Engineer: The surface the binder covers is mostly helical and is built from the two ends of the target chain. The target is a tetratricopeptide repeat protein from bacteria, and the sequence may be one domain of it. The binder is a nanobody, a single antibody domain that usually makes contact through three loops, CDR1, CDR2 and CDR3.

Target sequence: MAIQHLQALELAAQGDWNGAHRLIQNYEDSFACMIHGYLHYVEGDKGNAAYWYQRAGRSVPASSLSEEFDRLYNLAKQI

Starting nanobody: QVQLVESGGGLVQAGGSLRLSCAASGRGVRINFMGWFRQAPGKERDIVAAILWDTGTAYYADSVKGRFTISRDNAKNTVYLQMNSLKPEDTAVYYCNAFVRDTRTGRYQASWGQGTQVTVSS

A model of the two together, with the target as the first chain:
């Protein structure tokens, strides 16, 4: 797992959406796509969120924003 | 809140070594990871290394792999960065960073040290 995934999640947790997006948009692996989709999900941009989650093989989550962040962070620790 | 106190920066010749330390203090938080970022003049602050607090798993930026080693001492809530084979390109202010979770609210927070200057002369 690239250190940049951890950095993007930390930026998102601080509310630095632009910084997180600017970093993660440089990566196209599945995990990066989920993080990218999450950022659009936070913004309320369902169309772009669906696009990025679909690139990771998933639908937009039905869970809360905090539950999805926890899921993504736990994945980062496992990979 | 978490307070981070850095030490160990300085001036060193290319090829030399330095060891940075950062002690975390504060109540009511759980450390998820700690790490080091650096910022050279005119550049953005970039992540250098991170260590997961519970497992000790370490991550490195490509530019420092094989030269820098991050480690931690759980008993002292302290993270270390051993920097070997230093190059002039490593010259920057190095910031300690902690990603923590408030145990009462469950919210994630990032905390930062004041920064310590590392200067590598050729």
């Amino acid at each position: 797992m690239a250190i940049q995934h951890l950095q993007a999640l930390e930026l998102a947790a601080q509310g630095d959406w632009n910084g997180a997006h600017r970093l993660i948009q440089n990566y196209e692996d599945s995990f990066a796509c989920m993080i990218h989709g999450y950022l659009h999900y936070v913004e309320g941009d369902k169309g772009n969120a669906a696009y990025w989650y679909q690139r990771a093989g998933r639908s937009v989550p039905a869970s809360s924003l905090s539950e999805e962040f926890d899921r993504l962070y736990n994945l980062a620790k496992q990979i | 809140q978490v307070q981070l106190v850095e030490s160990g920066g300085g001036l060193v010749q290319a090829g030399g070594s330095l060891r940075l330390s950062c002690a975390a203090s504060g109540r009511g938080v759980r450390i998820n990871f700690m790490g080091w970022f650096r910022q050279a003049p005119g550049k953005e602050r970039d992540i250098v290394a991170a260590i997961l607090w519970d497992t000790g798993t370490a991550y490195y930026a490509d530019s420092v792999k094989g030269r820098f080693t991050i480690s931690r001492d759980n008993a002292k809530n302290t993270v270390y960065l051993q920097m070997n084979s230093l190059k002039p390109e490593d010259t920057a202010v190095y910031y300690c960073n902690a990603f923590v979770r408030d145990t009462r609210t469950g919210r994630y927070q990032a905390s930062w040290g004041q920064g310590t200057q590392v200067t590598v002369s050729s």

What does that surface offer, and how does the starting design meet it?

Analyst: Numbering simply runs along each chain as shown. The target presents greasy side chains (Ile3, Leu6, Ala13, Phe69), an aromatic one that can also hydrogen-bond (Tyr73), and charges: Glu10 and Asp70 are negative, Lys77 positive. Met1 and Ile79 sit at the chain ends. On the binder, CDR1 places Asn32 and Phe33 near Tyr73, with Phe33 also reaching Leu6 and Glu10. In CDR2, Ala50 and Tyr59 meet the start of the target chain, while Leu52 lies against Lys77. In CDR3, Phe99 touches Glu10, Ala13, Phe69 and Tyr73, Arg101 forms a salt bridge with Asp70, and Tyr108 contacts Phe69 and hydrogen-bonds to Asp70. Both the structures and the verdicts on binding here are computed from models of the two proteins together; none of it is measured.

Engineer: The first step makes two changes in CDR1: Asn32 to Gln and Phe33 to Arg. How do they fare against the starting design?

Analyst: The pair is computed to be favorable, so both changes carry forward into a new parent. Gln32 keeps the contact with the target's Tyr73 and adds a hydrogen bond to Lys77. Arg33 gives up Phe33's contacts with Leu6 and Tyr73 for a salt bridge with Glu10. Some neighbors lose contacts, including Asn97's hydrogen bond to Glu10. A likely reason for the gain is the positive charge now facing Glu10, but the two changes came together, so neither can claim the credit alone.

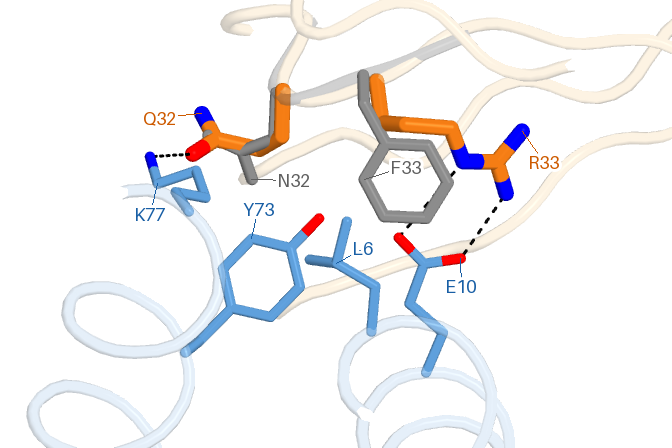
Asn32 to Gln and Phe33 to Arg, old side chains in gray and new ones in orange, with the target's Leu6, Glu10, Tyr73 and Lys77 in blue. The close-ups each come from a single predicted structure, whose polar contacts are dashed; the text follows the consensus of the predictions, so the two can differ.

Engineer: Next, the new residue at 33 is changed again: Arg33 to Gly, still in CDR1.

Analyst: This is computed to be strongly unfavorable, and the parent keeps Arg33. The salt bridge with Glu10 disappears, and the model no longer settles on a trustworthy placement for the binder. Glycine has no side chain to offer, so it presumably leaves Glu10's charge unanswered.

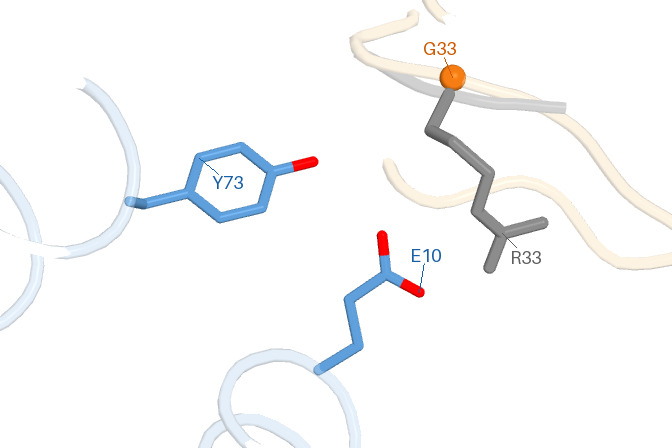
Arg33 to Gly, with the target's Glu10 and Tyr73.

Engineer: The following step moves to CDR2, with Thr57 to Lys. What does a longer, charged side chain do there?

Analyst: The modelled interaction gets stronger, and Lys57 joins the parent. Thr57 had no steady contact with the target, whereas Lys57 hydrogen-bonds to the backbone of Ile79, at the far end of the target chain. The simplest inference is one of length: lysine can reach a backbone that threonine cannot.

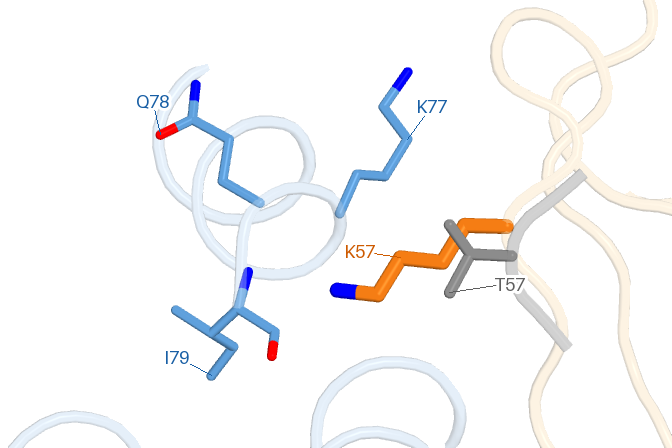
Thr57 to Lys, with the target's Lys77, Gln78 and Ile79.

Engineer: In CDR3, Phe99 to Glu swaps an aromatic ring for a negative charge.

Analyst: The predicted loss is large, and Phe99 stays. In the parent it touches Glu10, Ala13, Phe69 and Tyr73; with Glu99 the model gives no dependable placement at all. A negative side chain probably suits neither the greasy Ala13 and Phe69 nor the like-charged Glu10.

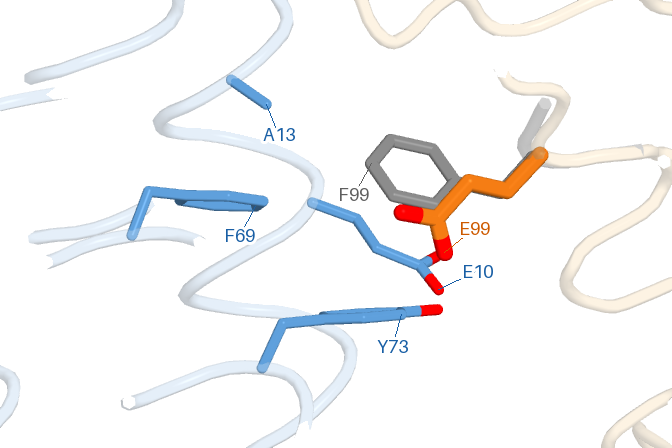
Phe99 to Glu, with the variant laid onto the earlier design's pose and the target's Glu10, Ala13, Phe69 and Tyr73 drawn.

Engineer: Back in CDR2, Thr55 to Ser is a small change between two similar side chains.

Analyst: It is computed to be neutral, so the parent stays as it was. Neither Thr55 nor Ser55 makes a steady contact with the target, which fits a position that matters little, at least for these two residues.

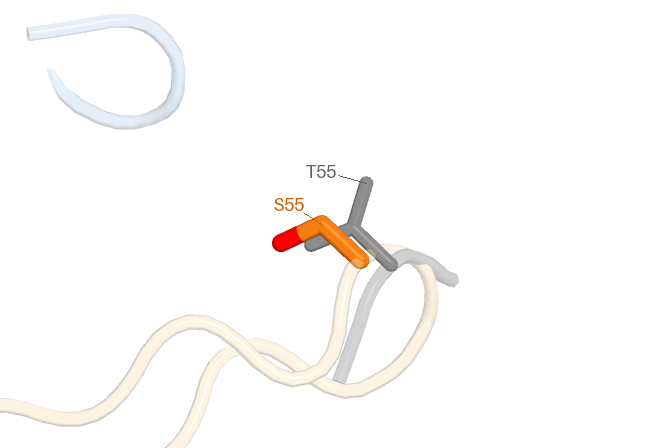
Thr55 to Ser, with no target residue close enough to be drawn.

Engineer: Now two changes at once, one in CDR1 and one in CDR2: Arg33 to Leu and Lys57 to Arg.

Analyst: Together they are computed to be strongly unfavorable, and neither is kept. Leu33 loses the salt bridge with Glu10 and has only faint contact with Leu6, Glu10 and Tyr73. Arg57, by contrast, still hydrogen-bonds to the target's backbone, at Gln78 as well as Ile79. Asn97 regains a hydrogen bond to Glu10, and Tyr108 picks up Tyr73, yet the prediction remains poor. The contacts point toward the lost charge at 33 as the likelier cause, though this step cannot separate the two changes.

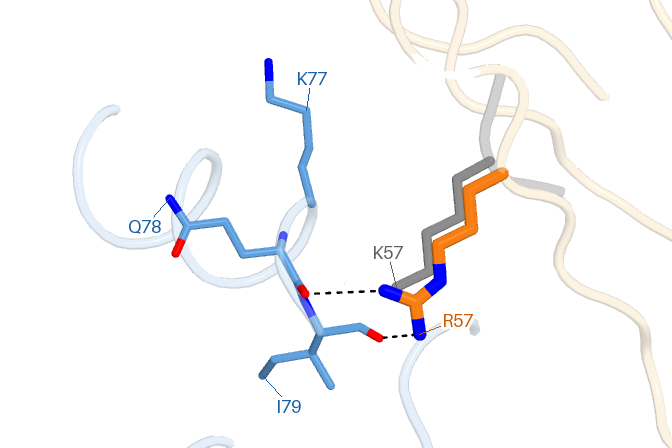
Lys57 to Arg, with the target's Lys77, Gln78 and Ile79.

Engineer: The parent therefore still carries Gln32, Arg33 and Lys57. Next in CDR2 is Tyr59 to Leu, which removes an aromatic ring but stays greasy.

Analyst: This one is computed to be favorable, and Leu59 carries forward. Tyr59 contacts Ala2, Ile3 and Leu6 in the parent; Leu59 holds Ile3 and Leu6 and meets Met1 instead of Ala2. Other CDR2 residues gain too: Leu52 now also touches Leu6 and Tyr73, and Asp54 forms a salt bridge with Lys77. Leucine is a greasy match for this greasy patch, and its smaller size may let the rest of the loop sit closer.

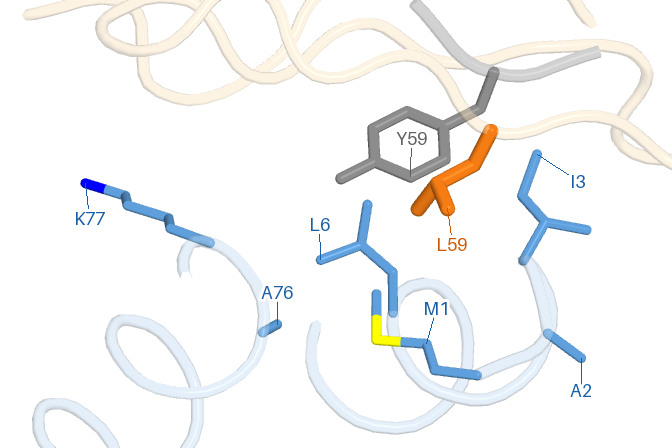
Tyr59 to Leu, with the target's Met1, Ala2, Ile3, Leu6, Ala76 and Lys77.

Engineer: Position 99 in CDR3 comes up again, this time as Phe99 to Asn: polar, but uncharged.

Analyst: The modelled interaction gets much weaker, and Phe99 remains. Asn99 keeps Glu10 and gains a hydrogen bond to Tyr73, but it loses Ala13 and Phe69. Leu52 also lets go of Leu6 and Tyr73. One new hydrogen bond apparently does not repay the greasy contact given up.

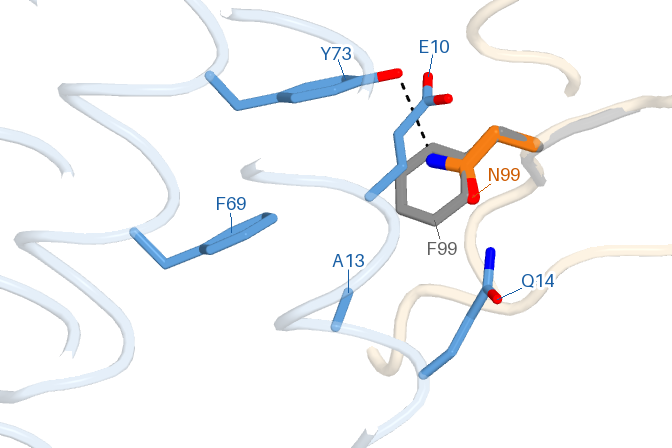
Phe99 to Asn, with the target's Glu10, Ala13, Gln14, Phe69 and Tyr73.

Engineer: What about Leu59 to Arg, which puts a long, charged side chain at the recently changed CDR2 position?

Analyst: No real difference is predicted, so the parent keeps Leu59. Arg59 stays against Met1 and Ile3 and loses Leu6, but hydrogen-bonds to the backbone of Ile79. That looks like an even trade: one greasy contact for one polar one.

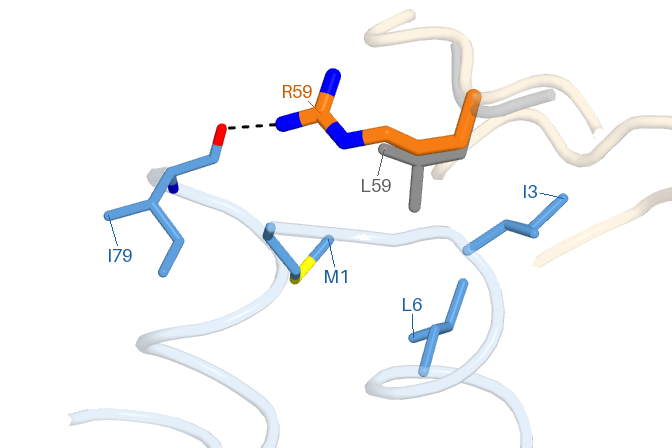
Leu59 to Arg, with the target's Met1, Ile3, Leu6 and Ile79.

Engineer: Nearby in CDR2, Leu52 to Phe enlarges a greasy side chain.

Analyst: Again the prediction is about level, and Leu52 stays. Phe52 retains Leu6, Tyr73 and Lys77 and adds Ala76, while a few neighbors gain contacts of their own. The contacts alone don't explain why this extra coverage brings no computed benefit.

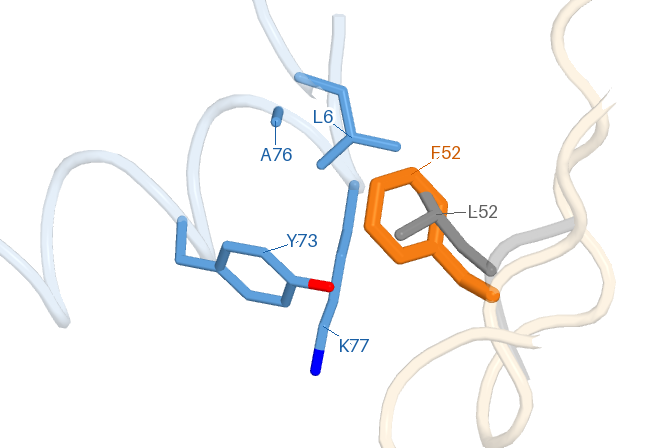
Leu52 to Phe, with the target's Leu6, Tyr73, Ala76 and Lys77.

Engineer: In CDR3, Tyr108 to Leu keeps a greasy side chain but drops the ring and its hydroxyl.

Analyst: It is computed to be unfavorable, so Tyr108 stays. Leu108 still touches Phe69 and adds Ala13, but the hydrogen bond to Asp70 is gone. Leucine's side chain cannot form hydrogen bonds, which probably accounts for the loss.

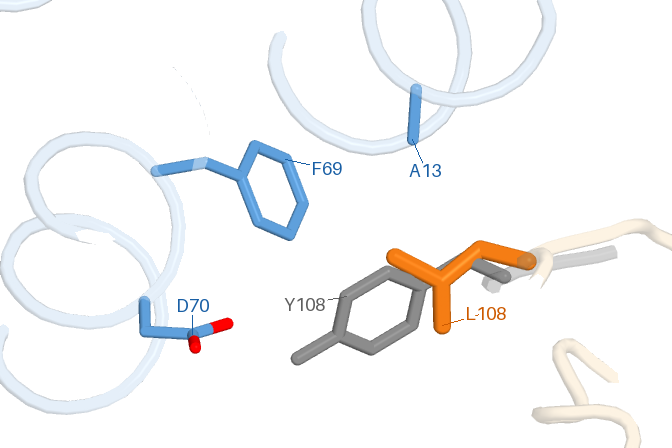
Tyr108 to Leu, with the target's Ala13, Phe69 and Asp70.

Engineer: Lys57 to Thr restores the starting residue in CDR2, now in a parent that also has Leu59. Does the lysine still matter?

Analyst: It seems to, because the modelled interaction gets weaker and Lys57 is retained. In the parent it hydrogen-bonds to the backbone of Ala76 and Ile79; Thr57 makes no steady contact. Nearby, Asp54 loses its salt bridge with Lys77, Leu52 loses Tyr73 and Leu59 loses Leu6. Threonine is probably too short to reach the end of the target chain, in line with the earlier step at this position.

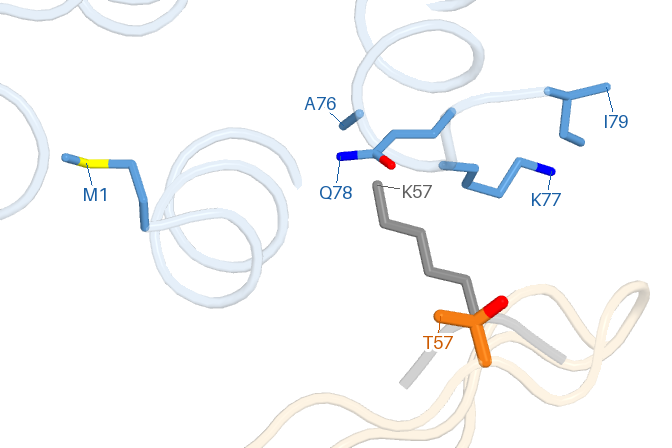
Lys57 to Thr, with the target's Met1, Ala76, Lys77, Gln78 and Ile79.

Engineer: Another double change follows: Ala50 to Phe in CDR2 and Phe99 to Tyr in CDR3.

Analyst: The pair is computed to be strongly unfavorable, and both original residues stay. Phe50 keeps Ile3 and adds Leu6, but Tyr99 holds only Glu10 and Tyr73, losing Ala13 and Phe69. Leu52 drops Leu6 and Tyr73 as well. A bulky ring in place of a small alanine may crowd the interface, and the tyrosine may fit less well among greasy neighbors, but nothing here tells the two effects apart.

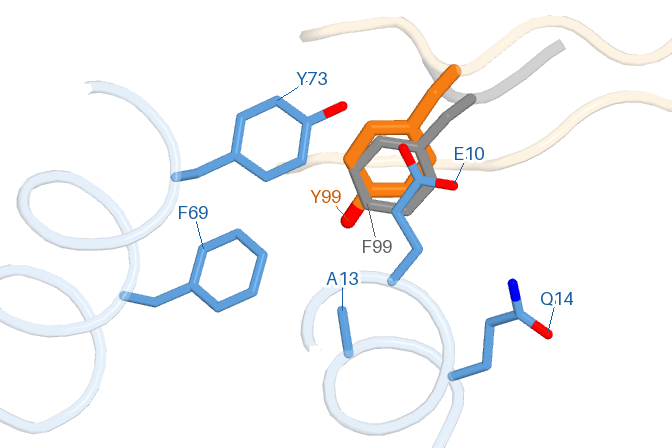
Phe99 to Tyr, with the target's Glu10, Ala13, Gln14, Phe69 and Tyr73.

Engineer: Then Phe99 to Leu, by itself: still greasy, no longer aromatic.

Analyst: This is computed to be unfavorable, though not as severely as Glu or Asn at the same position. Leu99 keeps Glu10 and Tyr73 but loses Ala13 and Phe69. Being greasy appears to help, yet the smaller leucine likely fills less of the space than the ring does. Phe99 stays in the parent.

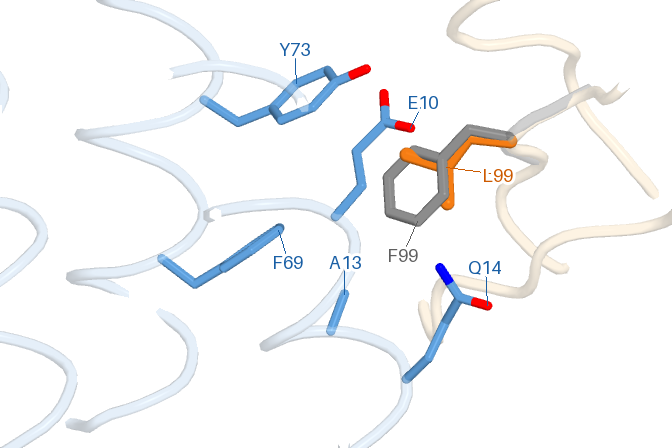
Phe99 to Leu, with the target's Glu10, Ala13, Gln14, Phe69 and Tyr73.

Engineer: Also in CDR3, Arg101 to Leu removes a positive charge.

Analyst: The prediction is for weaker binding, and Arg101 is kept. Its salt bridge with Asp70 vanishes, and Leu101 finds no steady contact to replace it. An uncharged side chain cannot answer Asp70's negative charge, which is the likely reason.

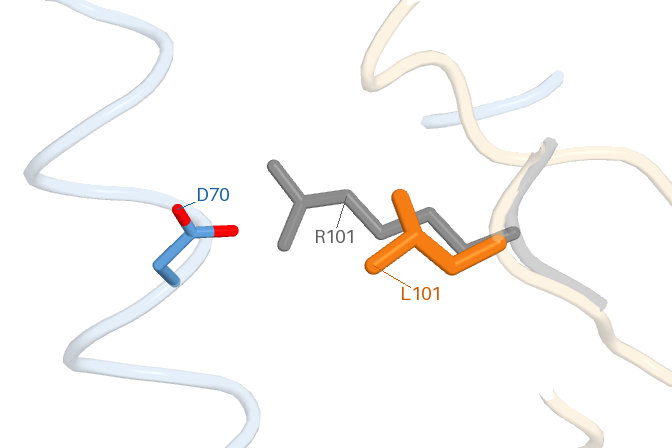
Arg101 to Leu, with the target's Asp70.

Engineer: And Leu59 to Ala, which trims the CDR2 side chain right back?

Analyst: That is computed to be unfavorable as well, so Leu59 stays. Ala59 holds on to Ile3 but loses Met1 and Leu6. Around it, Leu52 loses Tyr73 and Asp54 loses its salt bridge with Lys77. Alanine is probably too small to cover this patch.

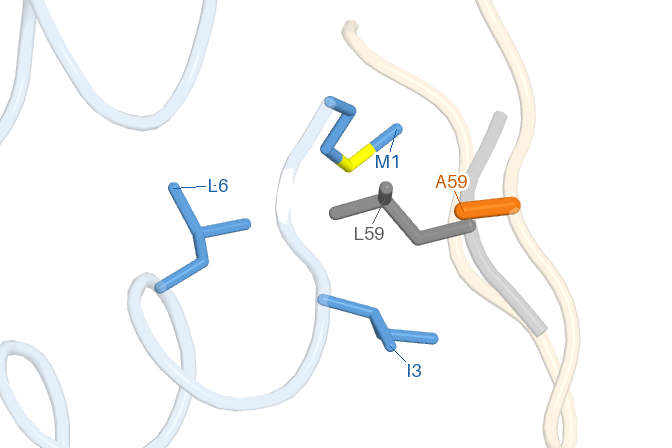
Leu59 to Ala, with the target's Met1, Ile3 and Leu6.

Engineer: Which design does that leave as the best overall?

Analyst: The parent with four changes from the start: Asn32 to Gln, Phe33 to Arg, Thr57 to Lys and Tyr59 to Leu. It is predicted to bind far better than the starting design, and its modelled interface is a confident one.

Best design: QVQLVESGGGLVQAGGSLRLSCAASGRGVRIQRMGWFRQAPGKERDIVAAILWDTGKALYADSVKGRFTISRDNAKNTVYLQMNSLKPEDTAVYYCNAFVRDTRTGRYQASWGQGTQVTVSS

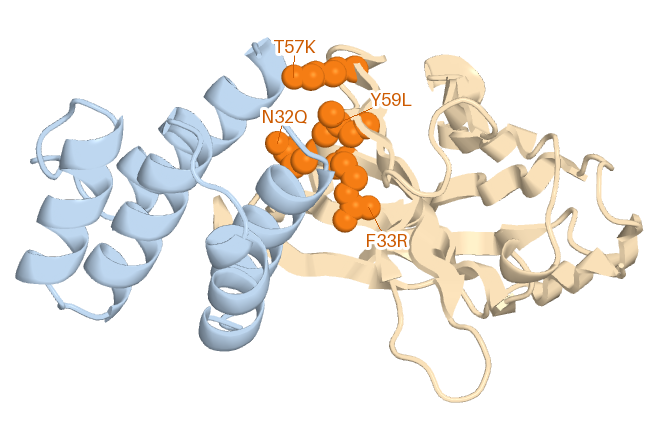
The whole final complex, target in pale blue and binder in pale orange, with the side chains that differ from the start as orange spheres.

Engineer: So what does this target want from a binder?

Analyst: The predictions favor matching each part of the surface in kind. Facing the target's acids, they favor positive charge: Arg33 toward Glu10 and Arg101 toward Asp70. Gly at 33 and Leu at 101 both lose ground, and Leu at 33 does too, though alongside another change. Position 99 wants the large, greasy ring of Phe among Ala13, Phe69 and Tyr73. Leu there is worse, Asn and Glu far worse, and Tyr was tried only together with Phe50. Position 108 favors Tyr, which combines contact with Phe69 and a hydrogen bond to Asp70.

In CDR2, position 57 favors a long side chain that can hydrogen-bond to the backbone at the end of the target chain. Lys does this and Thr does not; Arg keeps the bond in the model, but its own effect was never isolated. Position 59 needs reach across Met1 and Ile3: Leu and Arg come out about even, while Tyr and Ala are both predicted to be worse than Leu. Position 52 accepts Leu or Phe, and 55 accepts Thr or Ser. Gln32 arrived with Arg33, so its own share is unknown, as is the effect of enlarging Ala50.

What to avoid, on these predictions, is removing the charges that face Glu10 and Asp70, putting polar or negative groups at 99, and shortening the side chains at 57 and 59.